Biochemist: The target is a GrlR family regulatory protein from Salmonella enterica, possibly one domain of it, and the binder is a nanobody. Each chain is numbered sequentially as shown.
Target sequence: MKDGIYTVVFKSNLQSVGEGIVVVNRGMIHGADIAFTIRGKITHPVMELDVHYYNQDIPSVLGMKEDYSLEMHCREREEGHYHFYGHVKGEPSLKLDAYAVYINSILK
Starting nanobody: QVQLVESGGGLVQPGGRLRLSCAASGFTGTPLLTQWYRQSPGTERELVAAILKNGGMTDYGDSVKGRFTISRDNAKTTVYLEMNSLKPEDTATYYCSAGLDYREYWGRGTQVTVSS

In silico complex, binder last:
Amino acid sequence: MKDGIYTVVFKSNLQSVGEGIVVVNRGMIHGADIAFTIRGKITHPVMELDVHYYNQDIPSVLGMKEDYSLEMHCREREEGHYHFYGHVKGEPSLKLDAYAVYINSILK
Amino acid sequence: QVQLVESGGGLVQPGGRLRLSCAASGFTGTPLLTQWYRQSPGTERELVAAILKNGGMTDYGDSVKGRFTISRDNAKTTVYLEMNSLKPEDTATYYCSAGLDYREYWGRGTQVTVSS
Repeated sequence: MKDGIYTVVFKSNLQSVGEGIVVVNRGMIHGADIAFTIRGKITHPVMELDVHYYNQDIPSVLGMKEDYSLEMHCREREEGHYHFYGHVKGEPSLKLDAYAVYINSILK
Repeated sequence: QVQLVESGGGLVQPGGRLRLSCAASGFTGTPLLTQWYRQSPGTERELVAAILKNGGMTDYGDSVKGRFTISRDNAKTTVYLEMNSLKPEDTATYYCSAGLDYREYWGRGTQVTVSS
């Protein structure tokens, strides 16, 4: 996954759809939306992403009331278009899909 | 009030084609994600196709890739599913879903039957 700024649209199996921004830089992913931050190291075949729920006024997309980790796979659908899919670590029934689209480079 | 209405289903012979429409009304903006799902009796609901608001990124279920095309009307909030080379295993109720502002909405479905 190339370094850059990405828009993300994400959907849970709990009927919730949202959007956010992530930045990929030197194998690290950092991101946020209006309720969560996400941080992790991009690893293959599975990565672990830490989610911090900072705005409790927004309902959780996965029904979680505290911070959690995601176990996610990533596949490239075409250049600059990625599909992330996985679940909450320890809760495989809580599933998340996310679609990331490259929108800009990062400054060096 | 938000509403999704599917249309275009019907009975068709194997190898035929259909175009399904998902007409959206009452949304405050273009949905972030619009999807087609299908379900046959006794089976789990299956993702058929997805289209994103923000880049024309599309995705398809493996069983329909290359035969089905999802698209959006540039001037309207209508999403289409063009179905070609239809097979008996494509027989199902097809549902449209659309999501915006941490909510997901569903249509009532349209029946597609592929039979001789």
Structures and effects alike are computed, the effects from interface scores, and nothing here is measured by experiment. The first trial puts glycine in place of Leu33 in CDR1, glutamate in place of Asp59 in CDR2 and phenylalanine in place of Leu100 in CDR3. How does it compare with the starting design?

Structural biologist: It is predicted to bind more weakly, so the start remains the incumbent. There, Leu33 lies against the target's Lys11 and Tyr99, Asp59 forms a salt bridge with the target's Arg77, and Leu100 has no steady contact. The new complex is not modelled reliably enough to read its contacts. Glycine has no side chain to cover Lys11 and Tyr99, which may contribute, but the three swaps are not separated.

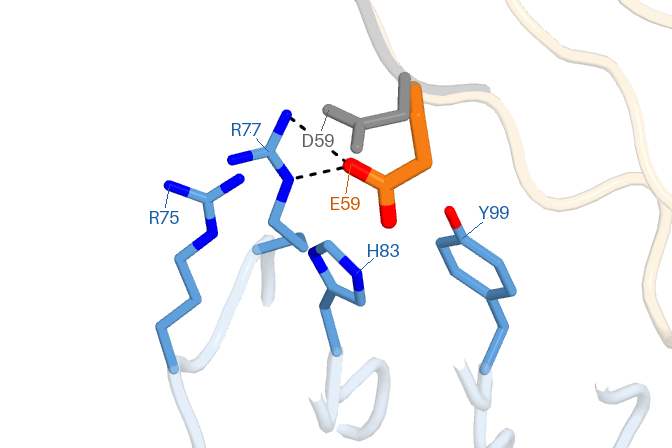
Glutamate in place of Asp59, near target residues Arg75, Arg77, His83 and Tyr99; old side chain gray, new one orange, target blue. Here and below, any dashes link polar atoms that lie close in one sampled model; the text goes by what most predictions agree on, which may be fewer bonds.

Biochemist: The next trial stays in CDR3 of the same incumbent: aspartate in place of Gly99, leucine in place of Asp101 and glutamate in place of Tyr102. What happens?

Structural biologist: Predicted affinity falls, and nothing is carried forward. Tyr102 starts out paired backbone to backbone with the target's Val17, resting on Gly18, Ile34 and Val61 and hydrogen-bonded to Asp33. Gly99 and Asp101 only graze Val17. The new contacts can't be read with confidence. One likely problem is glutamate's negative charge arriving near the target's Asp33.

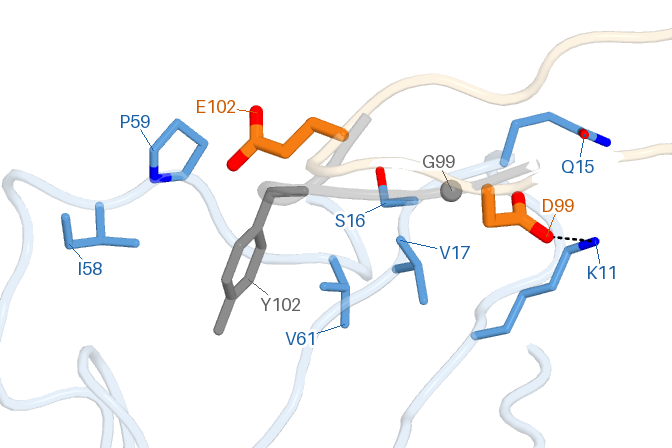
Glutamate in place of Tyr102 and aspartate in place of Gly99, near target residues Val17, Ile58, Pro59 and Val61.

Biochemist: Now asparagine in place of Leu32 and phenylalanine in place of Leu33, both in CDR1, with aspartate again in place of Gly99. Does the starting design still hold?

Structural biologist: It does; this combination is predicted to be harmful. In the incumbent, Leu32 covers the target's Val9, Val17, Gly18 and Glu19, while Leu33 covers Lys11 and Tyr99. No dependable pose shows what replaces those contacts. Asparagine is polar and probably suits the two valines less well than leucine, though any of the three swaps could be responsible.

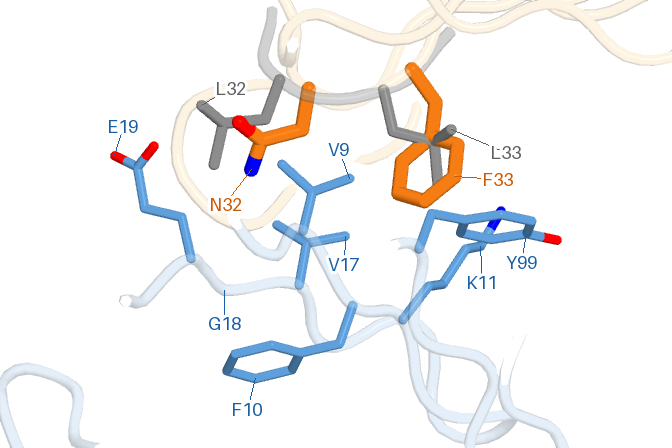
Phenylalanine in place of Leu33 and asparagine in place of Leu32, near target residues Val9, Lys11, Val17 and Tyr99.

Biochemist: Another trial on the starting design puts alanine in place of Gln35 in CDR1, glutamate in place of Asp59, and isoleucine in place of Arg103 in CDR3. Better or worse?

Structural biologist: Neither: the set is predicted to be harmless, and the incumbent stays. Alanine gives up Gln35's hydrogen bond to the target's Lys11. Glu59, however, keeps the salt bridge with Arg77, adds one with Arg75, and also touches His83 and Tyr99. Residue 103 has only slight contact either way. Asn54 gains contacts with Val9, Tyr99 and Val101, so gains may be offsetting the loss.

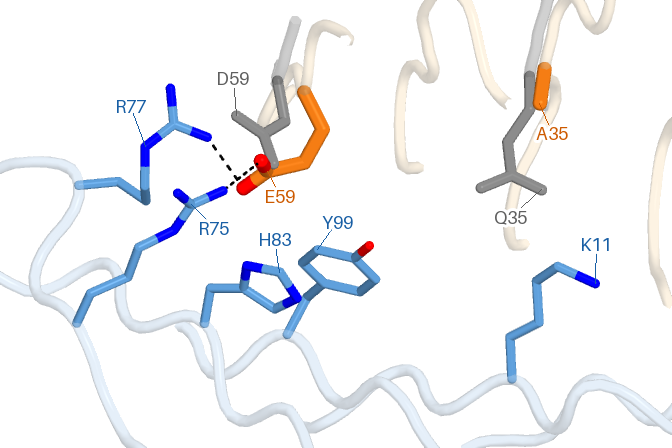
Glutamate in place of Asp59 and alanine in place of Gln35, near target residues Lys11, Arg75, Arg77 and Tyr99.

Biochemist: Next, two CDR2 swaps on the starting design: arginine in place of Asn54 and tyrosine in place of Met57. What do they do?

Structural biologist: Predicted affinity rises, and both swaps are carried forward. Asn54's hydrogen bond to the target's Thr7 is exchanged for a salt bridge between Arg54 and Glu19, a pairing of opposite charges that plausibly helps. Tyr57 still covers His81, Tyr99 and Val101, as Met57 did, but no longer Arg77. The backbone of Gly55 also gains a hydrogen bond to His81. The trial can't say which swap matters more.

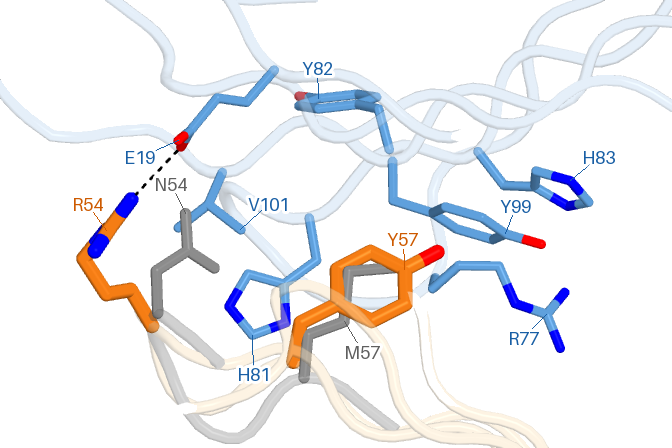
Tyrosine in place of Met57 and arginine in place of Asn54, near target residues Glu19, His81, Tyr99 and Val101.

Biochemist: With Arg54 and Tyr57 in the incumbent, the next trial places serine at two CDR2 positions, in place of Gly56 and of Asp59. Is that tolerated?

Structural biologist: No, the variant is predicted to bind more weakly and is dropped. Asp59 now bridges both Arg75 and Arg77 of the target; Ser59 only brushes Arg77. Serine carries no charge to answer those arginines, which probably costs something. Residue 56 touches His81 lightly before and after. The modelled Arg54–Glu19 salt bridge and Gly55's hydrogen bond to His81 vanish too.

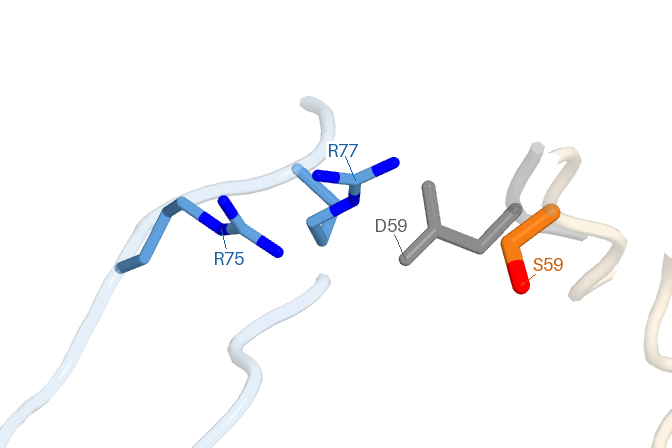
Serine in place of Asp59, near target residues Arg75 and Arg77.

Biochemist: Same incumbent, three swaps: asparagine in place of Leu32, tryptophan in place of Gln35, and tyrosine in place of Asp59. What is the prediction?

Structural biologist: Strongly harmful, so the incumbent is unchanged. Leu32 lies on the target's Val9, Val17 and Glu19, Gln35 hydrogen-bonds to Lys11, and Asp59 bridges Arg75 and Arg77. The variant's own contacts are too uncertain to describe. Tyrosine lacks aspartate's negative charge, a plausible part of the loss, but the blame can't be divided among the three.

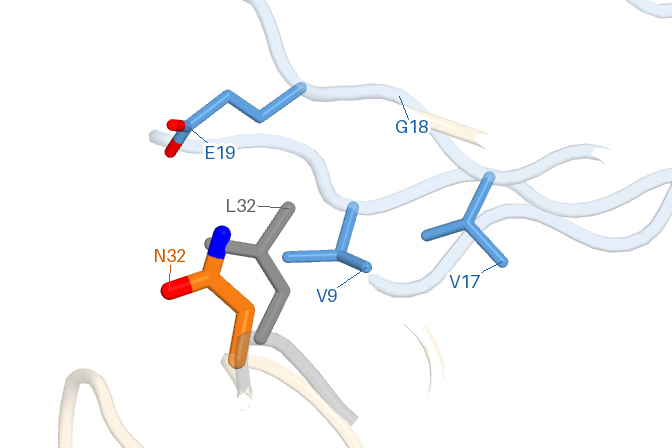
Asparagine in place of Leu32, with the variant laid onto the earlier design's pose, near target residues Val9, Val17, Gly18 and Glu19.

Biochemist: Now aspartate in place of Tyr57, together with phenylalanine in place of Tyr102. How does the incumbent fare against that?

Structural biologist: It wins by a wide margin; predicted affinity falls steeply for the variant. Asp57 still touches the target's His81 and Val101 but loses Tyr99, and Gly55's hydrogen bond to His81 goes as well. Phe102 keeps the backbone pairing with Val17 and lies on Ile34 and Ile58. Suspicion therefore leans towards Asp57, whose small, charged side chain can't replace an aromatic ring, but no trial isolates it.

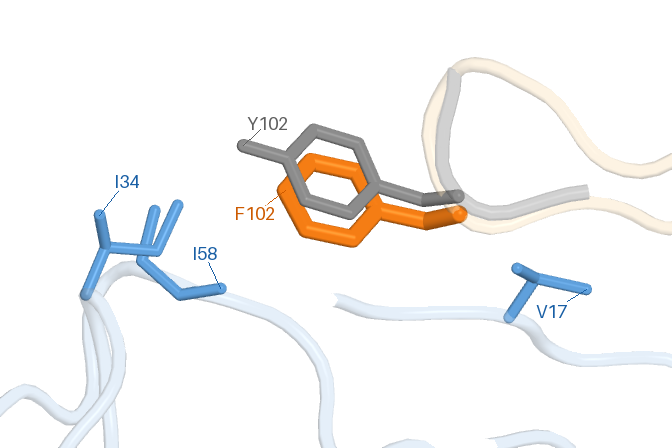
Phenylalanine in place of Tyr102, near target residues Val17, Ile34 and Ile58.

Biochemist: A smaller change, then: alanine in place of Leu32 and histidine in place of Arg103. Does trimming the leucine matter?

Structural biologist: Not noticeably. Predicted affinity stays level, and the incumbent is kept. Ala32 still reaches the target's Val9 and Glu19, losing only Val17, and His103 makes the same faint contacts with Gln15 and Val17 as Arg103. Elsewhere, Lys53 forms a salt bridge with Glu19 and Tyr57 reaches Arg77, which may make up for the smaller side chain.

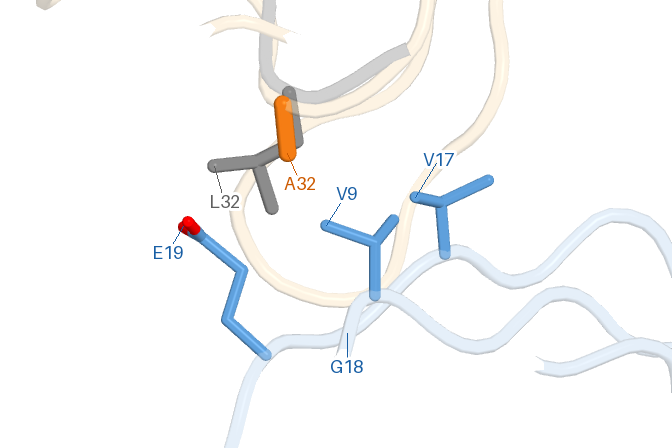
Alanine in place of Leu32, near target residues Val9, Val17, Gly18 and Glu19.

Biochemist: The next trial changes three CDR2 residues of that incumbent: lysine in place of Leu52, phenylalanine in place of Tyr57 and leucine in place of Asp59. What follows?

Structural biologist: The variant is predicted to bind much more weakly. Before the swaps, Leu52 covers the target's Val9 and Tyr99, Tyr57 covers His81, Tyr99 and Val101, and Asp59 bridges the two arginines. No trustworthy pose shows the new arrangement. Leu59 can't form a salt bridge, which probably hurts, but the other two swaps may share the damage.

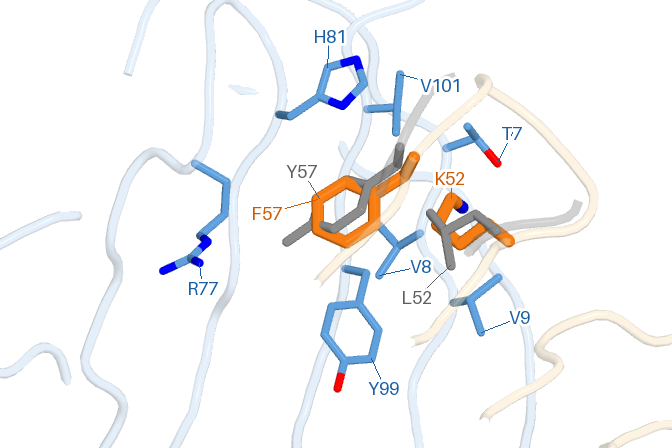
Phenylalanine in place of Tyr57 and lysine in place of Leu52, near target residues Val9, His81, Tyr99 and Val101.

Biochemist: Next come methionine in place of Leu33, tryptophan in place of Tyr57 and glycine in place of Tyr102. Does the larger ring at 57 pay off?

Structural biologist: Not in this company: the trio is predicted to be harmless, no more, and isn't adopted. Trp57 spreads over the target's Arg77, His81, Tyr82, His83, Tyr99 and Val101. Met33 keeps Lys11 and Tyr99 and adds Val9, while Leu52 lets go of Val9. Gly102 retains the backbone pairing with Val17, consistent with that pairing not needing a side chain.

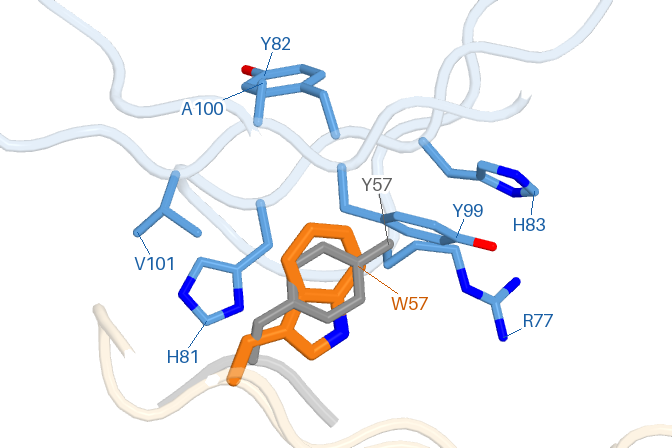
Tryptophan in place of Tyr57, near target residues Arg77, His81, His83, Tyr99 and Val101.

Biochemist: What about glutamine in place of Gly56, threonine in place of Tyr57 and tryptophan in place of Gly99, again on the incumbent with Arg54 and Tyr57?

Structural biologist: That is predicted to be severely harmful. Tyr57 loses its place over the target's His81, Tyr99 and Val101, while Gly56 and Gly99 had only light contacts, with His81 and Val17. The replacements' contacts can't be modelled with confidence. Threonine is small and has no ring to cover that patch, a reasonable partial explanation, but two bulky side chains arrive at the same time.

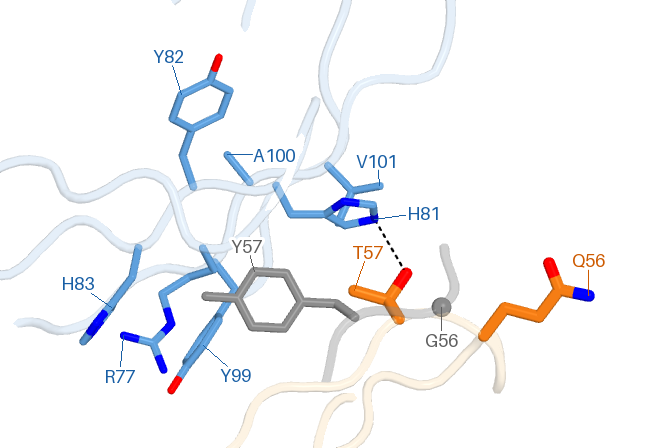
Threonine in place of Tyr57 and glutamine in place of Gly56, near target residues His81, Tyr82, Tyr99 and Val101.

Biochemist: Now serine in place of Gly29 in CDR1, with alanine in place of Leu100 and arginine in place of Tyr102 in CDR3. Any effect?

Structural biologist: Yes, the variant is predicted to bind more tightly, and all three swaps join the incumbent. The contacts explain little of it. Residues 29 and 100 have no steady contact with the target before or after, and Arg102 keeps the same backbone pairing with Val17 that Tyr102 had. The one listed gain is a hydrogen bond from Gln35 to the target's Tyr99.

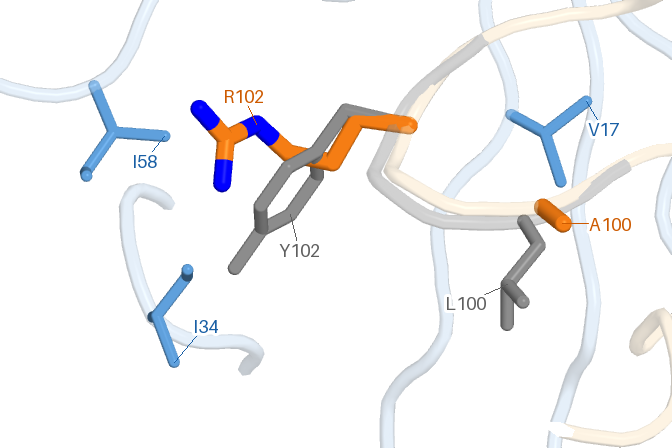
Arginine in place of Tyr102 and alanine in place of Leu100, near target residues Val17, Ile34 and Ile58.

Biochemist: On that updated incumbent, the next trial puts isoleucine in place of Thr30 in CDR1, asparagine in place of Lys53 in CDR2 and alanine in place of Ser97 in CDR3. Do residues like these matter?

Structural biologist: Together they are predicted to be helpful, and all three are carried forward. None of them steadily touches the target, before or after. The change appears at Arg54, which keeps its salt bridge with Glu19 and adds a hydrogen bond to Thr7 and packing against Thr7 and Val9. Removing the positive charge of neighbouring Lys53 may favor this, but that is only an inference.

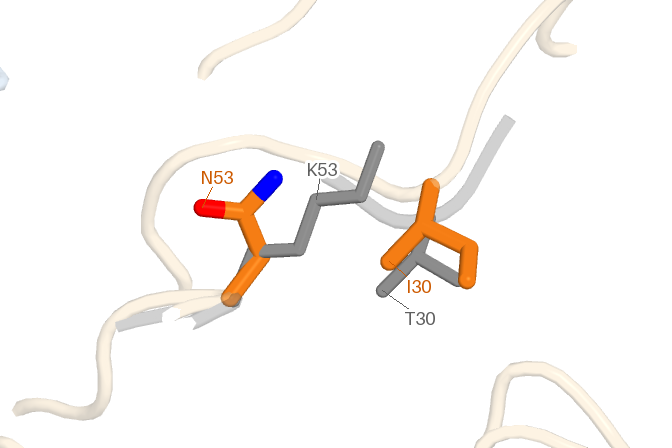
Isoleucine in place of Thr30 and asparagine in place of Lys53, with no target residue close enough to be drawn.

Biochemist: With those in place, a trial swaps in tyrosine for Leu33, methionine for Leu52 and aspartate for Arg54. How does it do?

Structural biologist: Predicted affinity drops sharply, so the incumbent stands. Asp54 loses every Arg54 contact with the target's Thr7, Val9 and Glu19, and merely grazes Val101. Its negative charge can't pair with Glu19, a likely contributor. Tyr33 trades Tyr99 for Val9 and Val17 while keeping Lys11, Met52 keeps Tyr99 but loses Val9, and Gly55's hydrogen bond to His81 disappears.

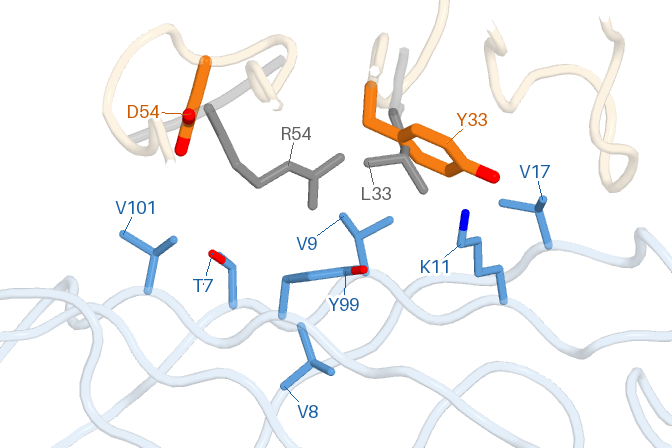
Tyrosine in place of Leu33 and aspartate in place of Arg54, near target residues Thr7, Val9, Lys11 and Tyr99.

Biochemist: A subtler set follows: phenylalanine in place of Tyr57, serine back in place of Ala97, and glycine in place of Asp101. Is losing one hydroxyl at 57 noticeable?

Structural biologist: The set as a whole is predicted to be harmful, but the contacts don't say why. Phe57 covers the same target residues as Tyr57, namely His81, Tyr99 and Val101, and positions 97 and 101 have no steady contact in either design. The hydroxyl can't be singled out, and the incumbent is retained.

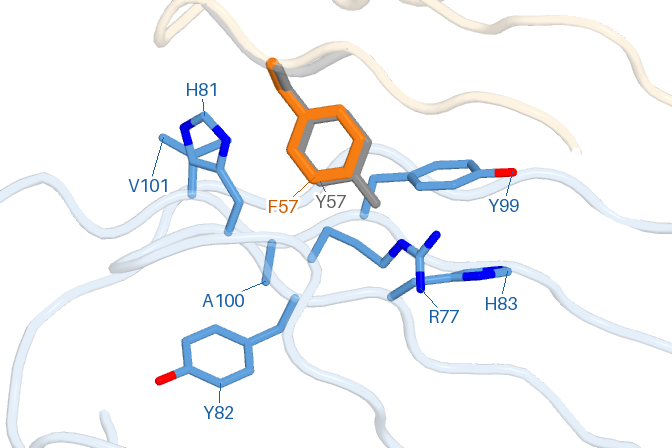
Phenylalanine in place of Tyr57, near target residues Arg77, His81, Tyr99 and Val101.

Biochemist: And tyrosine in place of Leu33, arginine in place of Leu52 and leucine in place of Gly99?

Structural biologist: Much weaker binding is predicted. Arg52 gives up the target's Val9 and Tyr99 for Val101, and Arg54 loses its contacts with Thr7 and Val9. Two positive charges so close together in CDR2 may repel each other. Tyr33 keeps Tyr99 and gains Val9 but loses Lys11; Leu99 gains Lys11 and Val17, which evidently isn't enough to compensate.

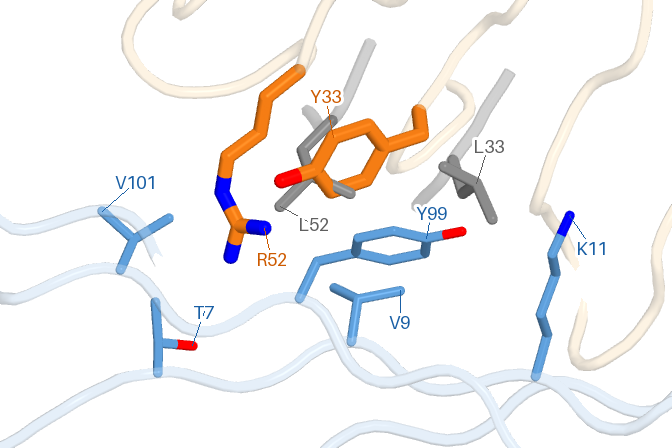
Tyrosine in place of Leu33 and arginine in place of Leu52, near target residues Thr7, Val9, Lys11 and Tyr99.

Biochemist: So which design finishes as the best?

Structural biologist: The incumbent that combines Arg54 and Tyr57 with Ser29, Ala100 and Arg102, then Ile30, Asn53 and Ala97. It is predicted to bind far more tightly than the start.
Final nanobody: QVQLVESGGGLVQPGGRLRLSCAASGFTSIPLLTQWYRQSPGTERELVAAILNRGGYTDYGDSVKGRFTISRDNAKTTVYLEMNSLKPEDTATYYCAAGADRREYWGRGTQVTVSS

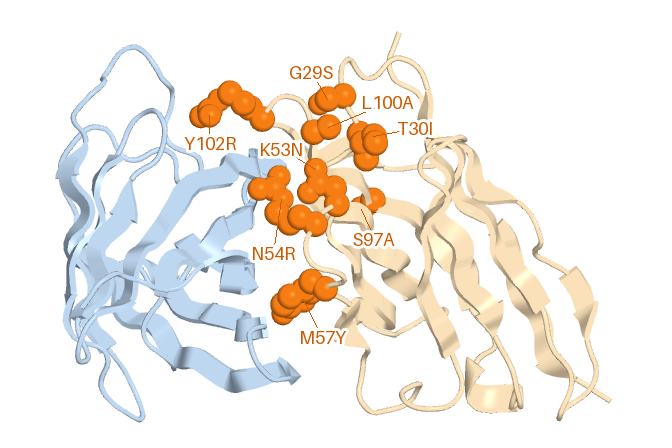
The whole final complex, target pale blue and binder pale orange, with side chains that differ from the start as orange spheres.

Biochemist: What, then, does this target want from a binder?

Structural biologist: The predictions favor matching charge at the edges and covering the greasy and aromatic surface between. Position 59 wants an acid for the target's Arg75 and Arg77: glutamate is tolerated in one mixed trial, while serine, tyrosine and leucine appear only in losing ones. Position 54 favors arginine, facing Glu19 and Thr7. Position 57 favors a broad aromatic over His81, Tyr99 and Val101; tyrosine serves well and tryptophan holds level, whereas aspartate and threonine accompany large losses and phenylalanine remains doubtful.

Leucine suits positions 33 and 52, against Lys11, Val9 and Tyr99. Methionine is tolerated at 33, but charged residues at 52 are best avoided. Position 32 accepts leucine or alanine, while asparagine appears only in losing sets. At 102, the backbone pairing with Val17 survives several side chains, and the final arginine also hydrogen-bonds to the backbone of Pro59. Glu104, never varied, pairs with Lys11 and is sensibly kept. Since most swaps came in groups, these are leanings, not proofs, and testing them singly would sharpen them.